Biochemist: The target is a fibronectin type-III domain-containing protein from Blautia: MQFFADLWHDGPQAGVKYYYYVVACKNGTTYNWKPSDNKYDDDEYDVITSGCSTAATASVSNTTIGKTKITSGKSSKGKVNLKWQKVNGAAGYVVYRSTKKGSRYTKIAEITKGSTVKYTDKTAKKGKKNYYKVRAVKANEAGVDVFSAYSAAKAVKVK

The starting binder is a nanobody: QVKLEESGGGLVQAGGSLRLSCAASERLFDARAMAWFRQAPGAEREFVAVIGWISGATYYADSVKGRFTISRDNAKVTVYLQMNNLKREDTAVYFCAVSNTPRDPRYSEFYQYWGQGTQVTVSS

Predicted complex (target, then binder):
Amino acid sequence: MQFFADLWHDGPQAGVKYYYYVVACKNGTTYNWKPSDNKYDDDEYDVITSGCSTAATASVSNTTIGKTKITSGKSSKGKVNLKWQKVNGAAGYVVYRSTKKGSRYTKIAEITKGSTVKYTDKTAKKGKKNYYKVRAVKANEAGVDVFSAYSAAKAVKVK
Amino acid sequence: QVKLEESGGGLVQAGGSLRLSCAASERLFDARAMAWFRQAPGAEREFVAVIGWISGATYYADSVKGRFTISRDNAKVTVYLQMNNLKREDTAVYFCAVSNTPRDPRYSEFYQYWGQGTQVTVSS
């Protein structure tokens, strides 16, 4: 696929030489003109290399991972015991908590095994509803973590 | 703000080993990857290795595969680079970095937090 860029020049003055640089980038293809003096000149071409190739190589992987569901949230002695549904292909999970259902979630745990689907929160806010969410995590082929959507919030009143 | 602090650099003879550490000053929010880059004098910073912060999955530059191993300890908020069979061309300042985006980890512009670097010098 090729991209062509036209040279634009407004109102050249007689007897003045103009130099024009054209950089055309599309799908990693670059086309250049080398100016000489102040006039458009196609006797010689400079290649301004590969700026577009950096953008083309910066693509995001198509890797995705399904969200989980918190299946149990039970409180005793100021603690909350959570369990959630295992997600096939997960390398781990992240657990979040808020005292507001819809906002201000903070990360409280990083679970680095996909087979571990429980967590005990020892920092819950006693006497209040605490809301929990979990995301499943796996790597793409470049070693970068991809996160699922958040689970639905699970409310737990902390005793 | 997250502060990254590298340690473990130094002078080593060719064929030798070093282990670099990079500790973060606080828990990383939404970190997707931690990586090592290196920069030799007069060169551009180049990718060395990356690890998925939760997943532990790794990816290496071809020039270090089989010799370097990246690892992490989530509890200590620390990433490591074990460098074995060091060569003179491994001489560089080594930087750790954190990305919270799912962009290509080989490109330094996609990392939001950087350490100050630690010098590794490999003598013949």

Where do they meet?

Structural biologist: With each chain numbered sequentially, the binder's CDR1 and CDR2 loops lie across target strands bearing Lys107, Glu110 and Asp145, while CDR3 touches target Ala142 and Val144. Every structure and outcome here is a prediction rather than an experimental result.

Biochemist: The first trial swaps Y59L and D104L. Binder Tyr59 in CDR2 rests on target Ala142, and Asp104 in CDR3 grazes target Ser59. Is this variant a stronger binder than the start?

Structural biologist: No, it is predicted to be far weaker. No reliable pose emerges to explain why, and the starting design stays.

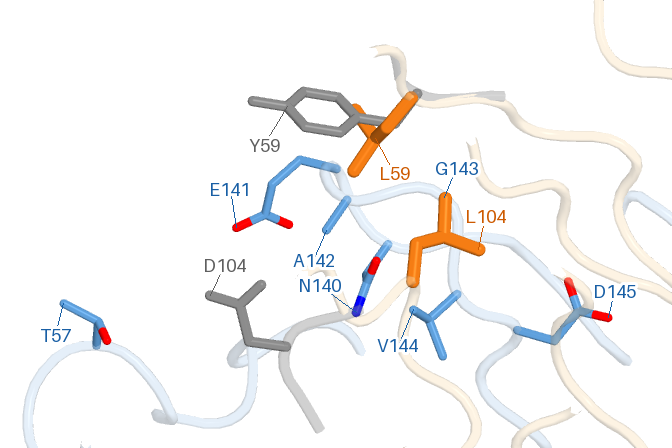
D104L and Y59L overlaid on the earlier pose, with old side chains gray, new ones orange and target residues, including Ala142, blue. Each close-up shows one of several predicted models, with close polar atoms joined by dashes; the discussion ignores those that don't recur across predictions.

Biochemist: Next come L28I, R32N and Q112A. In CDR1, Leu28's backbone hydrogen-bonds to target Lys107, while Arg32 pairs backbones with target Asp145 and touches target Phe147. Gln112 in CDR3 has no lasting contact. Does this variant bind less well?

Structural biologist: No, it is predicted to bind better, and all three swaps carry forward. Both backbone bonds survive, and Asn32's side chain also bonds to the backbone of target Asp145. Removing a positive charge near target Arg135 may help, though no swap is isolated.

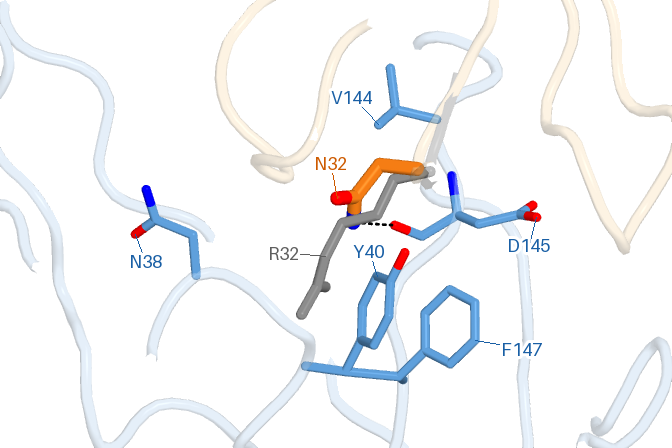
R32N near target Asp145 and Phe147, with the old binder overlaid on the new pose.

Biochemist: In CDR3, Pro105 lies against target Ala142 and Val144, while Phe110 makes no steady contact. Do P105M and F110S tighten or loosen the modelled complex?

Structural biologist: They loosen it greatly and are dropped. The binder shifts, and Met105 keeps only target Val144. Proline's rigid ring may help hold the loop in place.

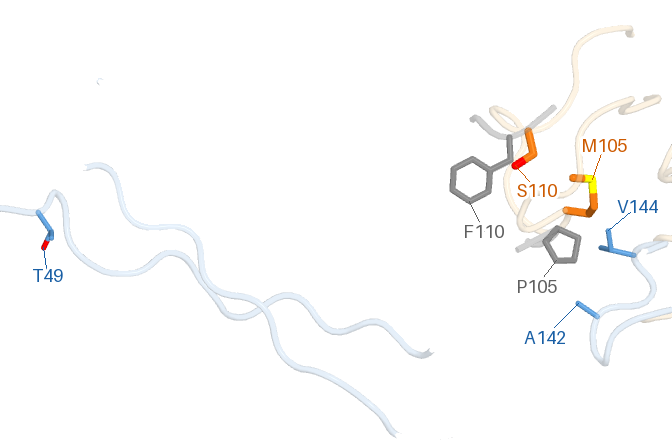
P105M and F110S with target Thr49, Ala142 and Val144.

Biochemist: Now N32K, G52R and W53Y. Binder Asn32 bonds to target Asp145. In CDR2, Gly52 pairs backbones with target Gly143, and Trp53 bonds to target Glu110 and Asp145. True or false: this variant outperforms the best design so far.

Structural biologist: False, predicted binding is far worse, so it is discarded. There is no dependable pose, but arginine may be too large for glycine's place.

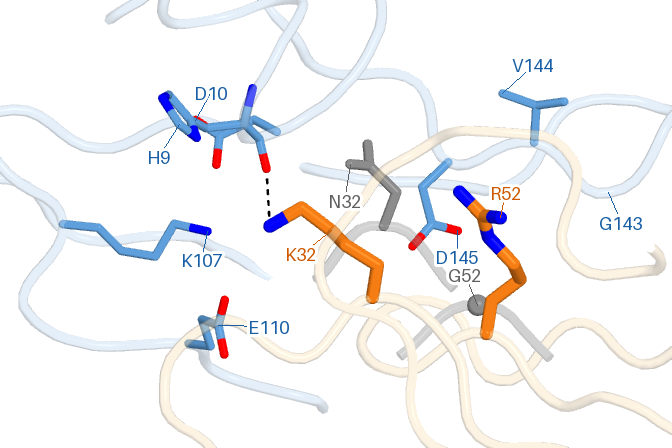
N32K and G52R with target Gly143, Val144 and Asp145.

Biochemist: Imagine changing only D30L and N100K. Asp30 in CDR1 hydrogen-bonds to target Tyr96 and forms a salt bridge with target Arg135; Asn100 in CDR3 has no regular partner. How would affinity compare?

Structural biologist: Predicted affinity is higher, and both are kept. Leu30 meets target Phe147, while Lys100 has no steady contact. Binder Pro102 gains a backbone bond to target Asn140, and binder Tyr107 reaches target Ala55. Together these may outweigh the lost polar contacts.

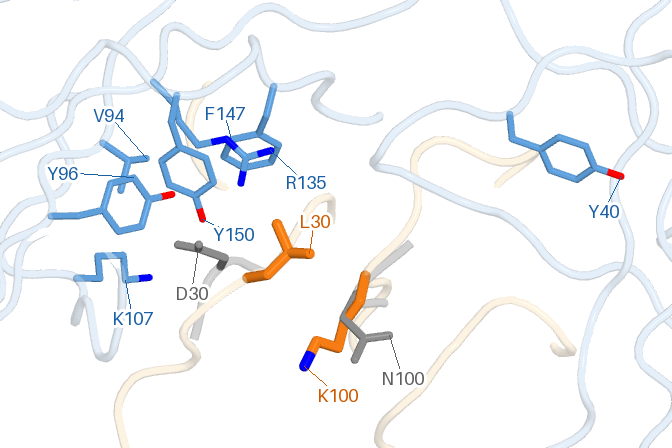
D30L and N100K with target Tyr96, Arg135 and Phe147.

Biochemist: Would G52E alone, at the backbone bond to target Gly143, strengthen the grip?

Structural biologist: No, it sharply weakens the predicted grip, leaving no trustworthy pose. Glycine stays; such a close backbone approach probably leaves little room for a side chain.

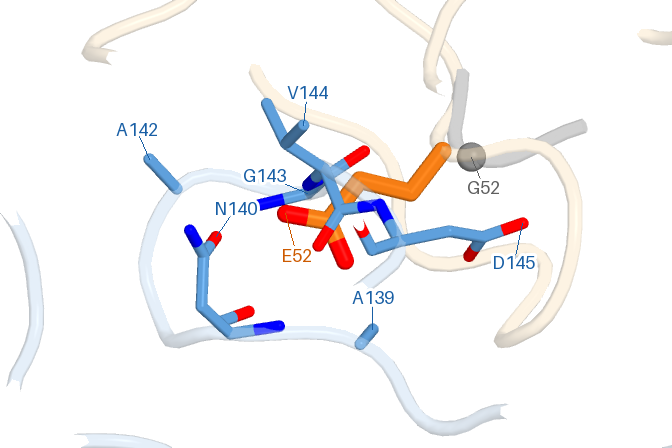
G52E overlaid on the earlier pose, near target Gly143 and Asp145.

Biochemist: Take G52A at that same contact, with E109D in CDR3, where Glu109 brushes target Ser53 and Ala55. Is this a stronger binder?

Structural biologist: No, it is computed to be much weaker, and neither is kept. The pose moves, Ala52 loses the backbone bond, Asp109 has no steady partner, and several CDR1 contacts go. Even a methyl group may crowd position 52, though E109D could contribute.

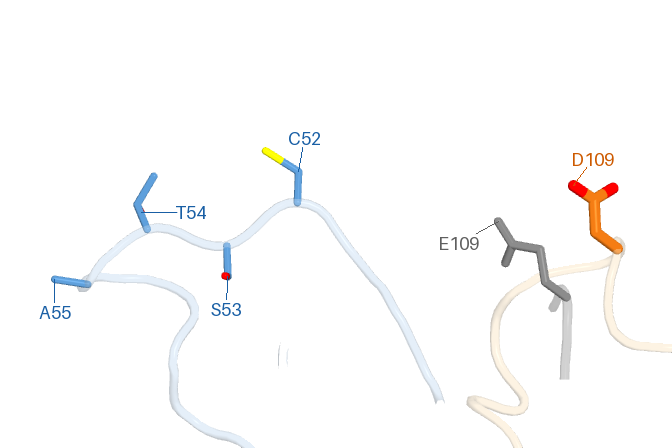
E109D with target Ser53 and Ala55.

Biochemist: R103F, E109Y and F110E all fall in CDR3. Arg103 skims target Tyr21 and Val144, Glu109 skims target Ser53 and Ala55, and Phe110 has no stable contact. Does this variant bind less well?

Structural biologist: Yes, far less well in the prediction, so it is dropped. Phe103 finds target Ala58 and Ser59, but the other two find no steady partner. The binder shifts and loses CDR1 contacts with target Tyr96, Lys107 and Phe147, probably a poor exchange.

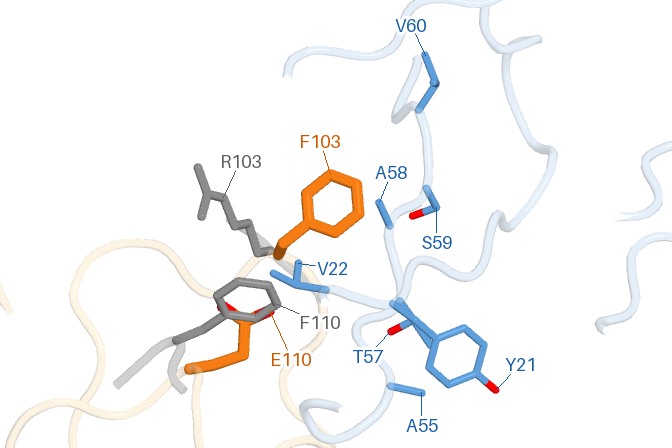
R103F and F110E with target Tyr21, Ala58 and Ser59.

Biochemist: Phe29 in CDR1 sits against target Tyr96 and Thr106, and binder Tyr59 against target Ala142. Do F29L and Y59L tighten or loosen the modelled complex?

Structural biologist: They loosen it and are set aside. In a shifted pose, Leu59 retains its contact, but Leu29 only grazes target Lys107. Lost aromatic packing at 29 is the likelier cause.

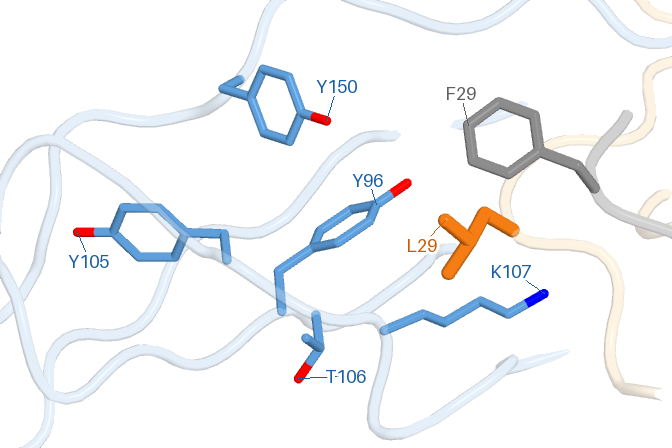
F29L with target Tyr96, Thr106 and Lys107.

Biochemist: Ala31 in CDR1 lightly touches target Asp145 and Phe147. True or false: A31I outperforms the best design so far.

Structural biologist: True, predicted binding improves, and the swap is kept. Ile31 itself only brushes target Phe147, so the benefit seems indirect. The binder resettles: framework Val2 meets target Asn38, while Phe29 pairs backbones with that residue and reaches target Tyr40.

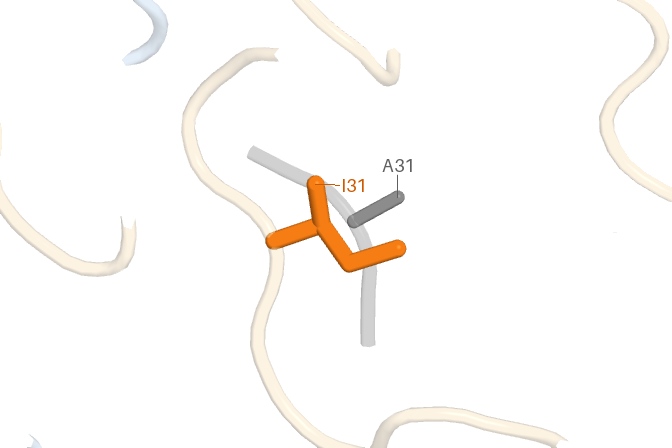
A31I, with no target residue near enough to draw.

Biochemist: Imagine F29Y with G52I. Binder Phe29 now nestles among target Tyr40, Asp41, Glu44, Tyr96, Thr106 and Lys107, and binder Gly52 still bonds to target Gly143. How would affinity compare?

Structural biologist: Expected affinity is far lower, so both go. In a different pose, Tyr29 contacts target His9 and Lys107, while Ile52 presses on target Gly143 through Asp145 without the backbone bond. Bulk at 52 is again suspect, though the added hydroxyl may also matter.

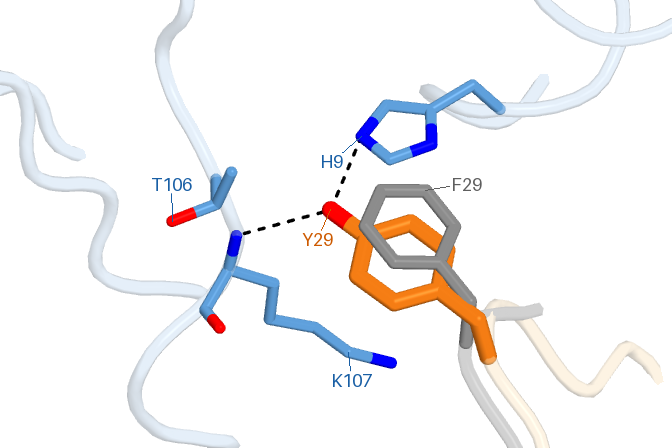
F29Y near target His9 and Lys107, with the old binder overlaid on the new pose.

Biochemist: Consider L30S, N32Y and P102I. Leu30 touches target Glu44 and Phe147, Asn32 contacts target Asp145 and Phe147, and Pro102 bonds to target Asn140. Would these strengthen the grip?

Structural biologist: No, the modelled grip is much weaker, and none stays. Ser30 loses its packing, Tyr32 loses the side-chain hydrogen bond, and Ile102 trades its bond for contact with target Val146. The shifted binder also gives up contacts with target Asn38, so several losses probably combine.

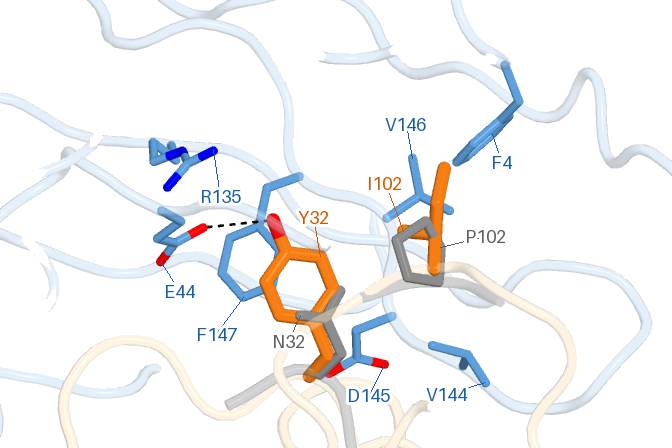
P102I and N32Y with target Asp145, Val146 and Phe147.

Biochemist: L30F replaces that leucine against target Glu44 and Phe147, and Y113F changes a CDR3 tyrosine hydrogen-bonded to target Asn38. Does the pair make a stronger binder?

Structural biologist: No, it is predicted to be weaker and is dropped. Phe30 keeps the packing and adds a backbone bond to target Glu44. However, binder Phe113 and Lys100 both lack their former bonds to target Asn38, suggesting that the hydroxyl matters.

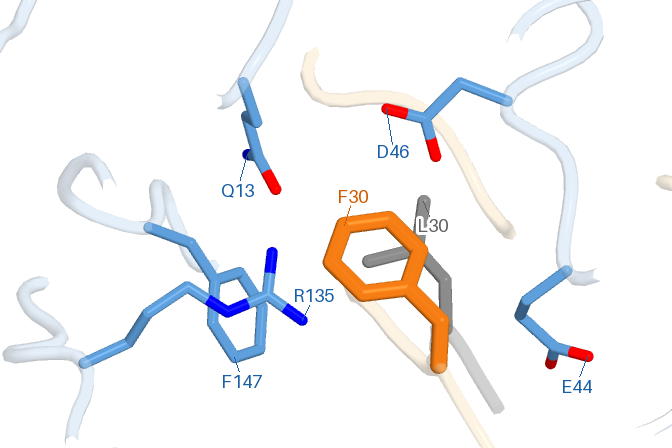
L30F with target Glu44 and Phe147.

Biochemist: What about W53G and R103L? Trp53 bonds to target Glu110 and Asp145, and Arg103 now leans on target Val60. Does this variant bind less well?

Structural biologist: Yes, predicted binding falls steeply, so neither is retained. The binder sits differently, with Leu103 against target Pro12, Tyr18 and Tyr20. Gly53 keeps only the backbone bond to target Asp145, and losing the indole may unsettle CDR2.

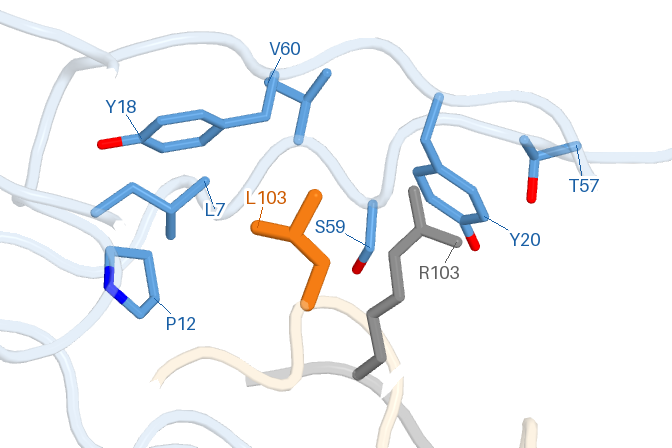
R103L with target Pro12, Tyr18, Tyr20 and Val60.

Biochemist: Does Y59F, where the binder's tyrosine rests on target Ala142, tighten or loosen the complex?

Structural biologist: Neither; modelled binding is about the same, and tyrosine stays. Phe59 makes the same contact, so this hydroxyl appears dispensable.

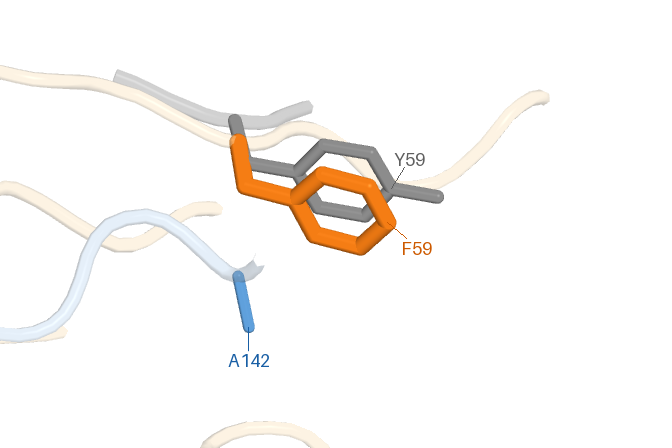
Y59F with target Ala142.

Biochemist: Take N32Y and A57G. Asn32 bonds to target Asp145 and touches target Phe147, while Ala57 in CDR2 grazes target Ala139 and Gly143. True or false: this variant outperforms the best design so far.

Structural biologist: False, it is predicted to fall far short and is discarded. Tyr32 lies against target Val144, Asp145 and Phe147, keeping the backbone pairing but not the side-chain bond. The pose shifts, gaining target Lys138 but losing contacts with target Asn38 and Tyr40. Both Tyr32 variants move, hinting that the ring is too bulky, though neither isolates it.

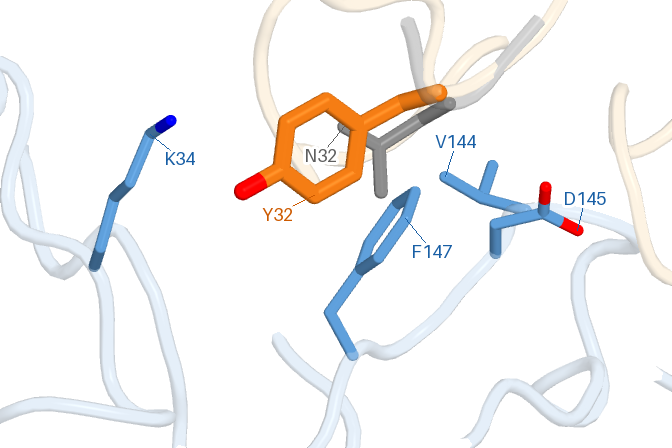
N32Y with target Val144, Asp145 and Phe147.

Biochemist: Which design is best overall?

Structural biologist: The one carrying L28I, D30L, A31I, R32N, N100K and Q112A, predicted to bind far better than the start, with a confidently modelled interface: QVKLEESGGGLVQAGGSLRLSCAASERIFLINAMAWFRQAPGAEREFVAVIGWISGATYYADSVKGRFTISRDNAKVTVYLQMNNLKREDTAVYFCAVSKTPRDPRYSEFYAYWGQGTQVTVSS

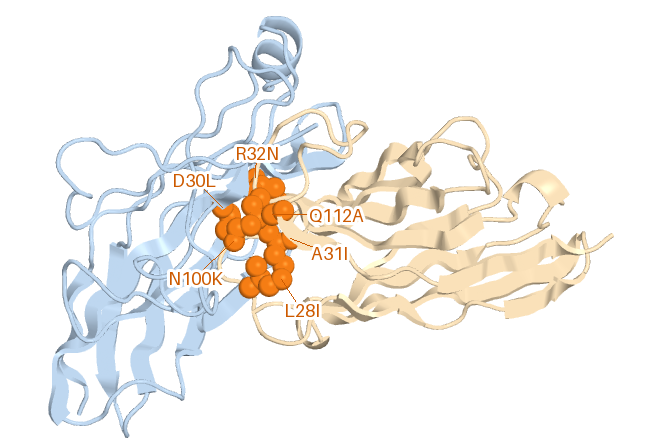
The final complex, with the target pale blue, the binder pale orange and side chains that differ from the start as orange spheres.

Biochemist: What does this target want from a binder?

Structural biologist: The predictions favor close backbone pairing with target Gly143 and Asp145, supplied by binder Gly52 and a compact, polar Asn32. Nearby, binder Trp53 and Ser55 hydrogen-bond to target Glu110 and Asp145, binder Ile54 covers target Val94 and Val137, and either tyrosine or phenylalanine serves at binder position 59.

In CDR1, they favor aromatic Phe29 with hydrophobic Leu30 and Ile31. In CDR3, Pro105 rests on target Ala142 and Val144, Lys100 and Tyr113 bond to target Asn38, and that lysine forms a salt bridge with target Asp46.

They argue most clearly against any side chain at binder position 52. More tentatively, since those swaps come in combinations, they disfavor bulky residues at 32, losing the rings at 29 or 53, and hydrophobic replacements for binder Arg103.